Researcher: The target is a bacterial N-acetyltransferase, and the binder is a nanobody.

Target sequence: MIAPDLTPPAPITVGLELSNFDSGEFSLNEWLKRRAFKNHAAGASRCFVVCAGTEVIGYYSLSAGAVSHEAAPKAMRRNMPDPLPVLLLGRLAVDKRHHNRGIGQAILRDAMLRAVNVSGDAGVFALLVHALSDPAKQFYLSRGFVESPLQPMTLIMTLETVRSILAEPD

Starting nanobody: EVKLVESGGGLVQPGGSLRLSCAASGFDFIYYNFGWYRQTPGKQRDLVADITHPVVKNYGDSVKGRFTISRDNTKNTVYLQMNSLKPEDTAVYYCAAKDYDGPEYNYWGQGTQVTVSS

Here is the predicted structure of the unmutated complex.
Amino acid sequence: MIAPDLTPPAPITVGLELSNFDSGEFSLNEWLKRRAFKNHAAGASRCFVVCAGTEVIGYYSLSAGAVSHEAAPKAMRRNMPDPLPVLLLGRLAVDKRHHNRGIGQAILRDAMLRAVNVSGDAGVFALLVHALSDPAKQFYLSRGFVESPLQPMTLIMTLETVRSILAEPD
Amino acid sequence: EVKLVESGGGLVQPGGSLRLSCAASGFDFIYYNFGWYRQTPGKQRDLVADITHPVVKNYGDSVKGRFTISRDNTKNTVYLQMNSLKPEDTAVYYCAAKDYDGPEYNYWGQGTQVTVSS
């Protein structure tokens, strides 16, 4: 039950309360507080937030990226350019106070919907994420991502798989 | 705090090899891109090589084919393998880091001297 008191994911704006955000990962907290809006405004990455009122309690970022053939599963690189064009889900975090409310899964679904929308206008083959921890890795593996053969904490999901997942009811 | 520590510099004869290492701490290494820069007295730092995760690499024209950049995400370390060294490679070599979506390299090591002479 996450929807009634929370806003849906939306672009980060000025005036949001960031100071108390604590995902349990210092680097994810600091990036939101110090970099997220500046990088968003400059076009370096796009940051989307979930709020309770004006307080940010979850976020993710998307940016353009690339992955080499050697870092991609063999099935993904057939008849594709090297490097493969991707959208990087650079960061995804939920405040500890709101864990176990399905917010992480909802945020990932929003990122997947947005990736499909971008792929209608630009060449994007896959969604790529870096897992910071083993629990984060298991979260992504259970949701359609697969390991890079070269980098086990780098996870990849083709847009074809994304579309397949989004077409089915949860 | 973010910290970058270079090692592996020294004196080497022309045609020789050196391997530089950059040990990184104080941040989540996987979110960062890394570069090696070099500087001679009175000149600006020049890009030697940079590397993104997982393996997009770029090299300056004067070192292409001779130098190889790599990263080991399990050891939080970046390497520069320098082969076929020339006297003009003599410089202080700096490791640099930036968040993958940051505009510029904003973390720098203190540098390691590489001297190539007969």

Where do they meet?

Modeller: The site spans target helices carrying W31, R35 and N39, strands carrying V67, L88, R91 and H130, and neighbouring loops. Numbering is sequential along each chain, not by an antibody scheme. Every structure and outcome here is computed rather than measured.

Researcher: What does the first round, H53F/Y100K, do to the nanobody?

Modeller: Predicted affinity decreases, so the start remains the running best. Originally, H53 in CDR2 hydrogen-bonds to target H130 and T154, while Y100 in CDR3 rests against target L88 and G90. The variant cannot be placed reliably, so its contacts are unknown, and neither mutation can be blamed alone.

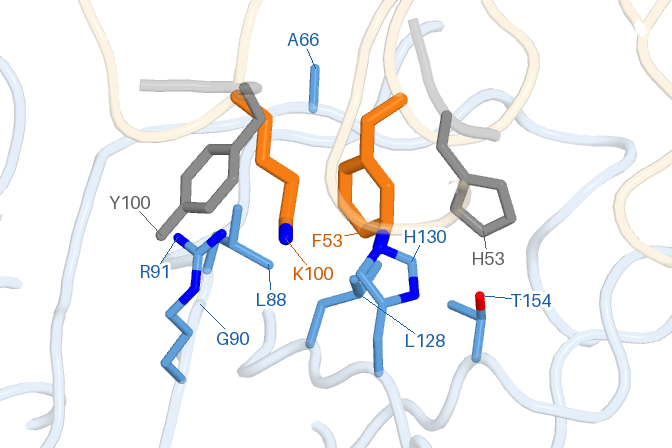
H53F/Y100K near target L88, G90, H130 and T154, with old side chains gray, new ones orange and target residues blue. Here and below, any dashes link polar atoms that lie close in one sampled model; the description keeps to bonds found in a majority of the models.

Researcher: And V55R/D101Y?

Modeller: It ranks lower than the start. Binder V55 only grazes target S68 and E70, whereas binder D101 hydrogen-bonds to target N39 and S45. Both replacements are bulkier and may fit poorly, but the modelled pose is too uncertain to tell.

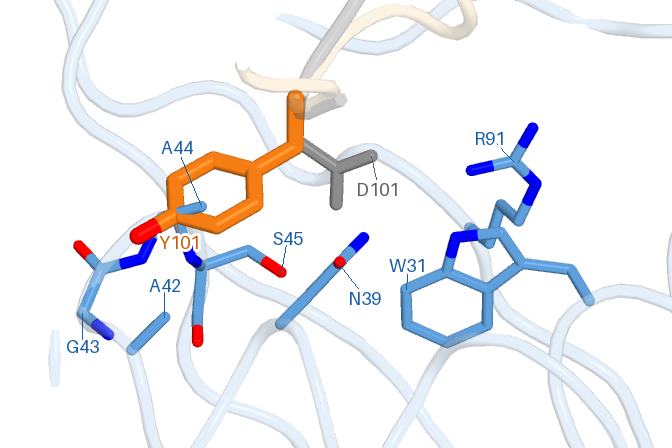
D101Y overlaid on the earlier design's pose, near target N39, A44 and S45.

Researcher: What about G102E/N106E?

Modeller: Predicted affinity increases, making this the running best. In CDR3, G102 has no steady contact and N106 only brushes target R35. Both glutamates form salt bridges with that arginine, and E102 also pairs with target K38 and hydrogen-bonds to target N39. Acidic side chains plausibly suit this positively charged helix, though their separate contributions are unresolved.

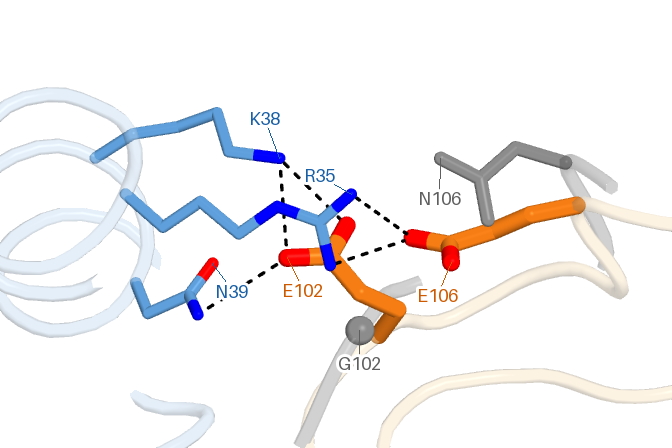
G102E/N106E beside target R35, K38 and N39.

Researcher: How does V56I compare with that?

Modeller: It ranks about level, so valine stays. Binder V56 touches target A66 and P83, and isoleucine also reaches target V67 and S68. The extra contact brings no evident benefit.

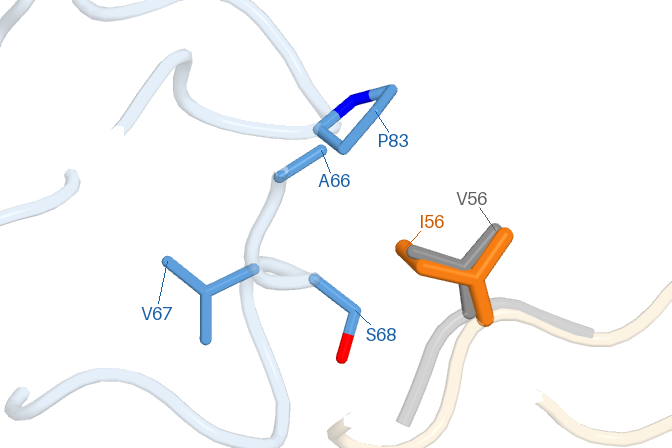
V56I beside target A66, V67, S68 and P83.

Researcher: What happens with P54Y/V55N?

Modeller: The pair is superior by the score and is carried forward. Binder P54 lies against target V67 and L128. Tyrosine contacts target A66 and V67, and its backbone hydrogen-bonds to that of target S68. Binder V55, by now touching target A71 and Q151, becomes an asparagine that hydrogen-bonds to target S68 and E70. Replacing proline frees a backbone NH, and asparagine adds a polar amide, so either could help CDR2 pair with this stretch.

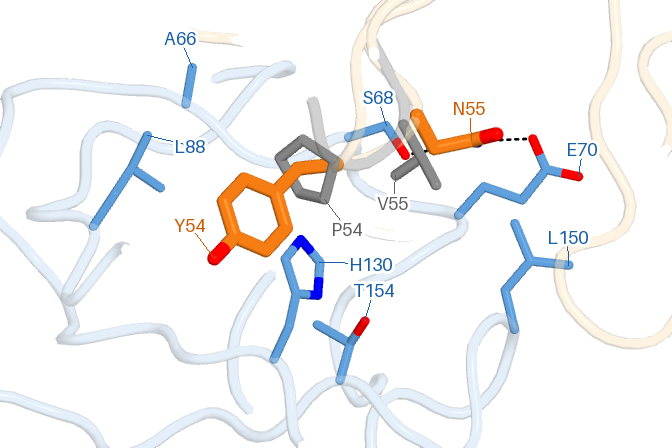
P54Y/V55N near target A66, S68, E70 and L150.

Researcher: And Y31E/Y54V?

Modeller: That ranks lower and is dropped. In CDR1, Y31 nestles among target L28, R91, H130 and L132, while glutamate retains only the last two. Binder V54 keeps the backbone bond to target S68 and trades target A66 for L128. Lost aromatic packing at position 31 is a plausible cause, but it is not isolated.

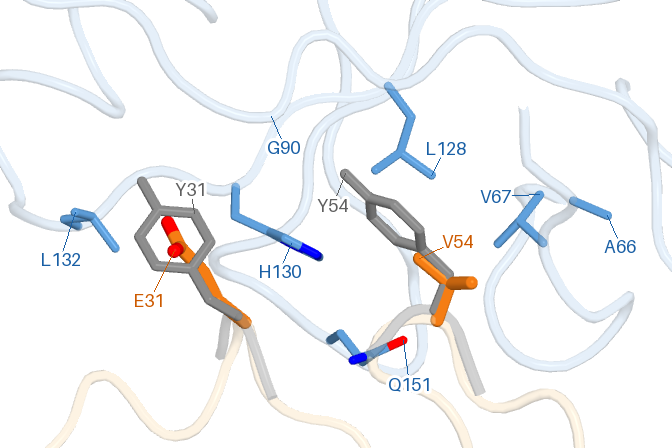
Y31E/Y54V near target A66, V67, L128, H130 and L132.

Researcher: What does N55T/D101Y give?

Modeller: Predicted affinity decreases sharply, and the running best stands. Threonine at 55 keeps a hydrogen bond to target S68 but loses target E70. Binder D101 bonds to target W31, N39 and S45, whereas tyrosine bonds to target W31 and R35. Neighbouring binder E102 also loses its bond to N39. Polar networks in both loops seem to suffer.

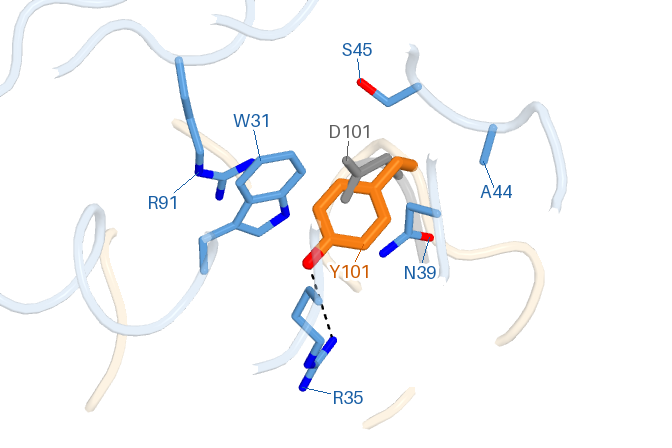
D101Y among target W31, R35, N39 and S45.

Researcher: How about Y100Q alone?

Modeller: Predicted affinity is essentially unchanged, and tyrosine stays. Its packing against target L88 and G90 gives way to a hydrogen bond with the G90 backbone, while binder D101 loses its bond to target N39. Gains and losses may cancel.

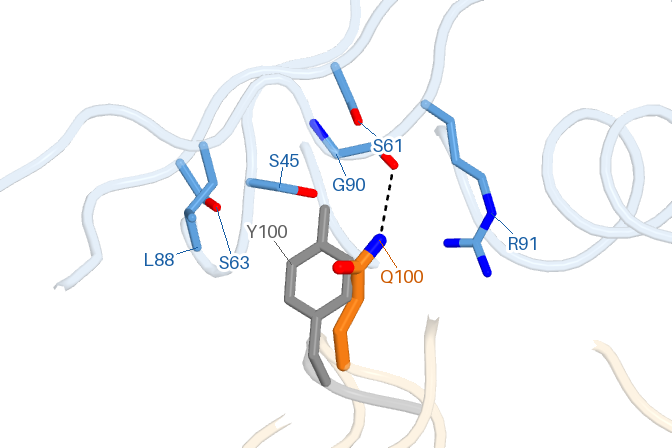
Y100Q near target L88, G90 and R91.

Researcher: And Y100N?

Modeller: It too ranks about the same and is not kept. The shorter amide only skims target S63 and L88. Giving up the ring's packing costs little, suggesting that binder position 100 contributes modestly.

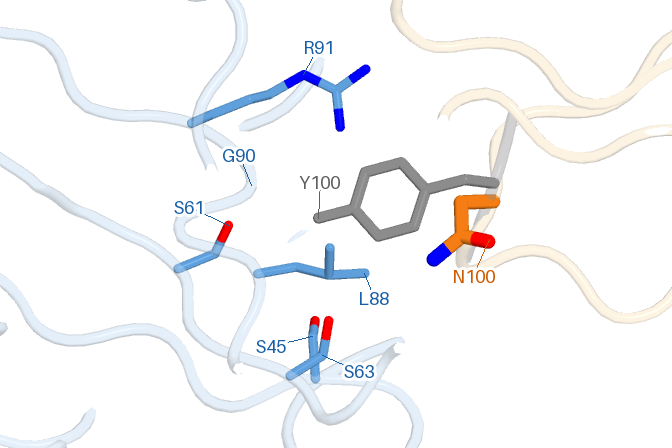
Y100N near target S63, L88 and G90.

Researcher: What comes of I30T/N55F?

Modeller: It is inferior by the score to the running best. Threonine at 30 keeps target H130 but loses isoleucine's contact with target M153. Phenylalanine at 55 lies against target A71, L150 and Q151, but cannot make asparagine's side-chain hydrogen bonds to target S68 and E70. Either loss could outweigh the added packing.

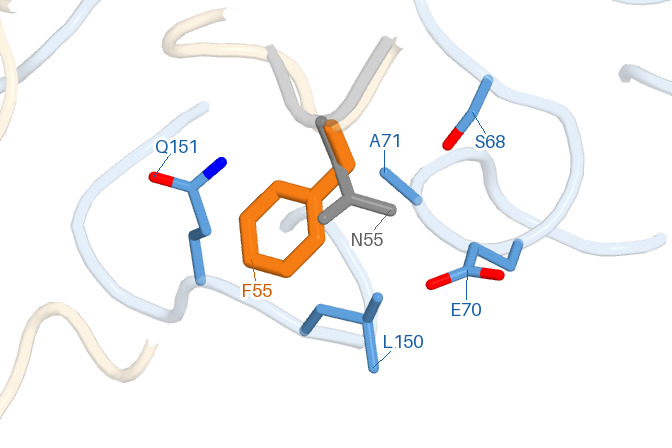
N55F near target S68, E70, A71, L150 and Q151.

Researcher: What about Y54L?

Modeller: It ranks higher and becomes the running best. Leucine preserves tyrosine's contacts with target A66 and V67 and the backbone bond to target S68, and adds target L128. A smaller aliphatic side chain probably fits this hydrophobic patch better. Elsewhere, binder D101 gains a salt bridge with target R91, which may contribute.

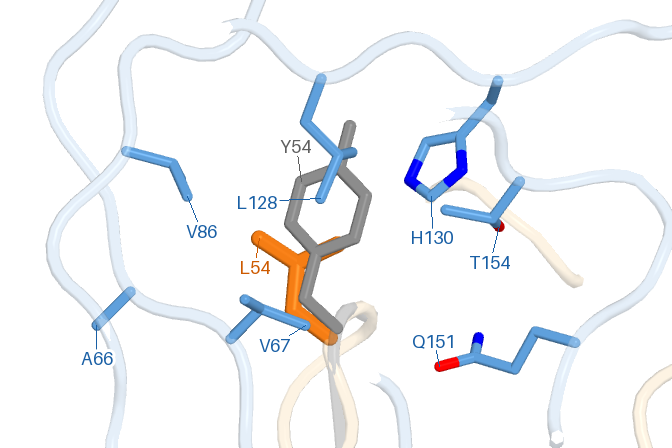
Y54L among target A66, V67 and L128.

Researcher: And L54I/D101S?

Modeller: Predicted affinity decreases, so neither is kept. Isoleucine has the same partners as leucine. Serine at 101 still bonds to target W31, but loses aspartate's links to target N39, S45 and R91. That points toward D101S, although isoleucine's different branching could also matter.

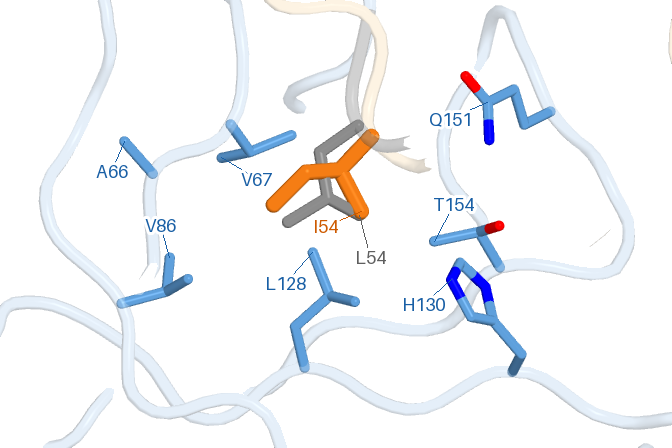
L54I among target A66, V67 and L128.

Researcher: How does Y31R/H53F fare?

Modeller: It ranks far lower than the running best. Of Y31's packing partners, arginine keeps only target H130, and it puts positive charge near target R91. Phenylalanine at 53 touches target L88 and L128, but the hydrogen bonds to target H130 and Q151 disappear. Charge repulsion and lost bonds probably both count.

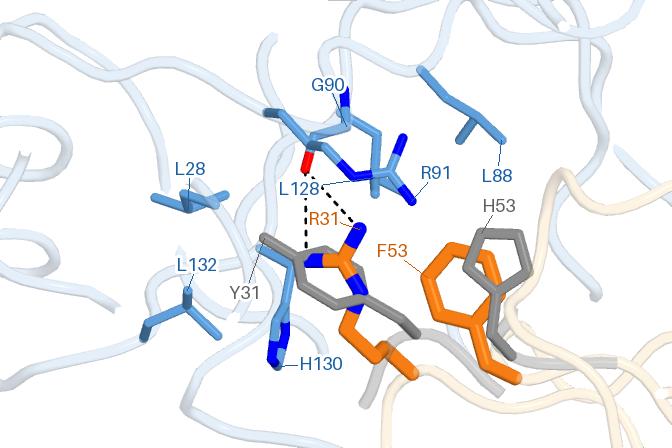
Y31R/H53F near target L88, R91, L128 and H130.

Researcher: What about D28Q/D101Q?

Modeller: This variant is inferior by the score, so both aspartates stay. Binder position 28 still touches target L132 but loses its hydrogen bond to target S27. Glutamine at 101 bonds to target W31, S45 and R91, yet loses target N39 and, being neutral, the salt bridge. Charge or side-chain length may matter at either position.

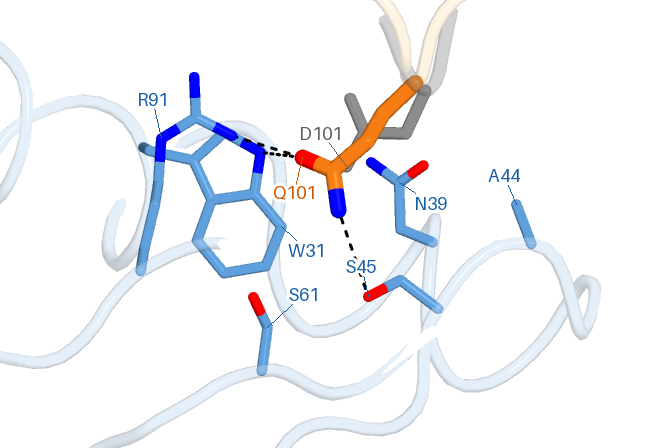
D101Q among target W31, N39, S45 and R91.

Researcher: And Y31W/H53F?

Modeller: Predicted affinity decreases greatly, and the pair is dropped. Tryptophan keeps Y31's partners and adds a hydrogen bond to the backbone of target G90. Phenylalanine touches target H130 but loses histidine's hydrogen bond to it. The contacts do not fully explain so large a drop. Every variant containing H53F ranks lower, which casts suspicion on it, but it never appears alone.

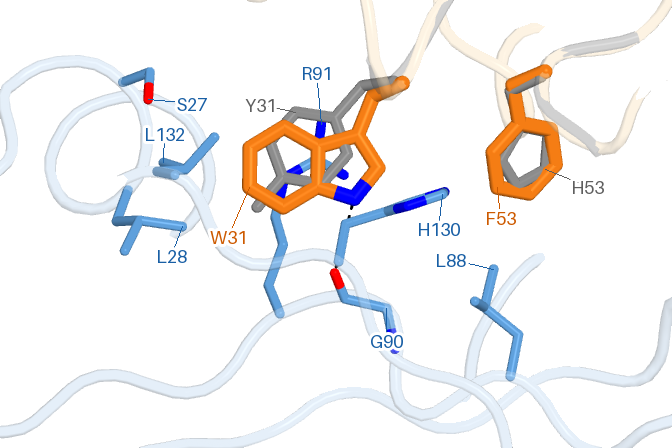
Y31W/H53F near target L28, G90, R91 and H130.

Researcher: Which design ranks highest overall?

Modeller: The one carrying P54L/V55N/G102E/N106E. It ranks far higher than the start, and its interface is predicted with confidence.

Its sequence: EVKLVESGGGLVQPGGSLRLSCAASGFDFIYYNFGWYRQTPGKQRDLVADITHLNVKNYGDSVKGRFTISRDNTKNTVYLQMNSLKPEDTAVYYCAAKDYDEPEYEYWGQGTQVTVSS

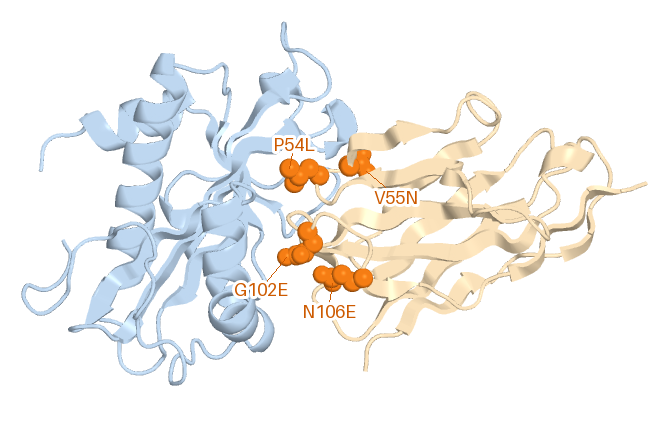
The whole complex, with the target pale blue, the binder pale orange and side chains that differ from the start as orange spheres.

Researcher: So what does this target want from a binder?

Modeller: The predictions favor an acidic CDR3. Binder D99, E102 and E106 pair with target R35, while binder D99 and D101 pair with target R91. D101 also hydrogen-bonds to target W31, N39 and S45.

In CDR2, they favor leucine at 54 against target A66, V67 and L128, with its backbone bonded to target S68. It is flanked by polar side chains: H53 for target H130, and N55 for target S68 and E70. In CDR1, the favored design keeps D28 bonded to target S27, with I30 and Y31 packed around target H130. Binder position 56 tolerates isoleucine, and position 100 tolerates either amide.

The predictions disfavor charge at binder position 31, phenylalanine at 53, threonine or phenylalanine at 55, and replacing D101, though each of these cautions rests on paired mutations.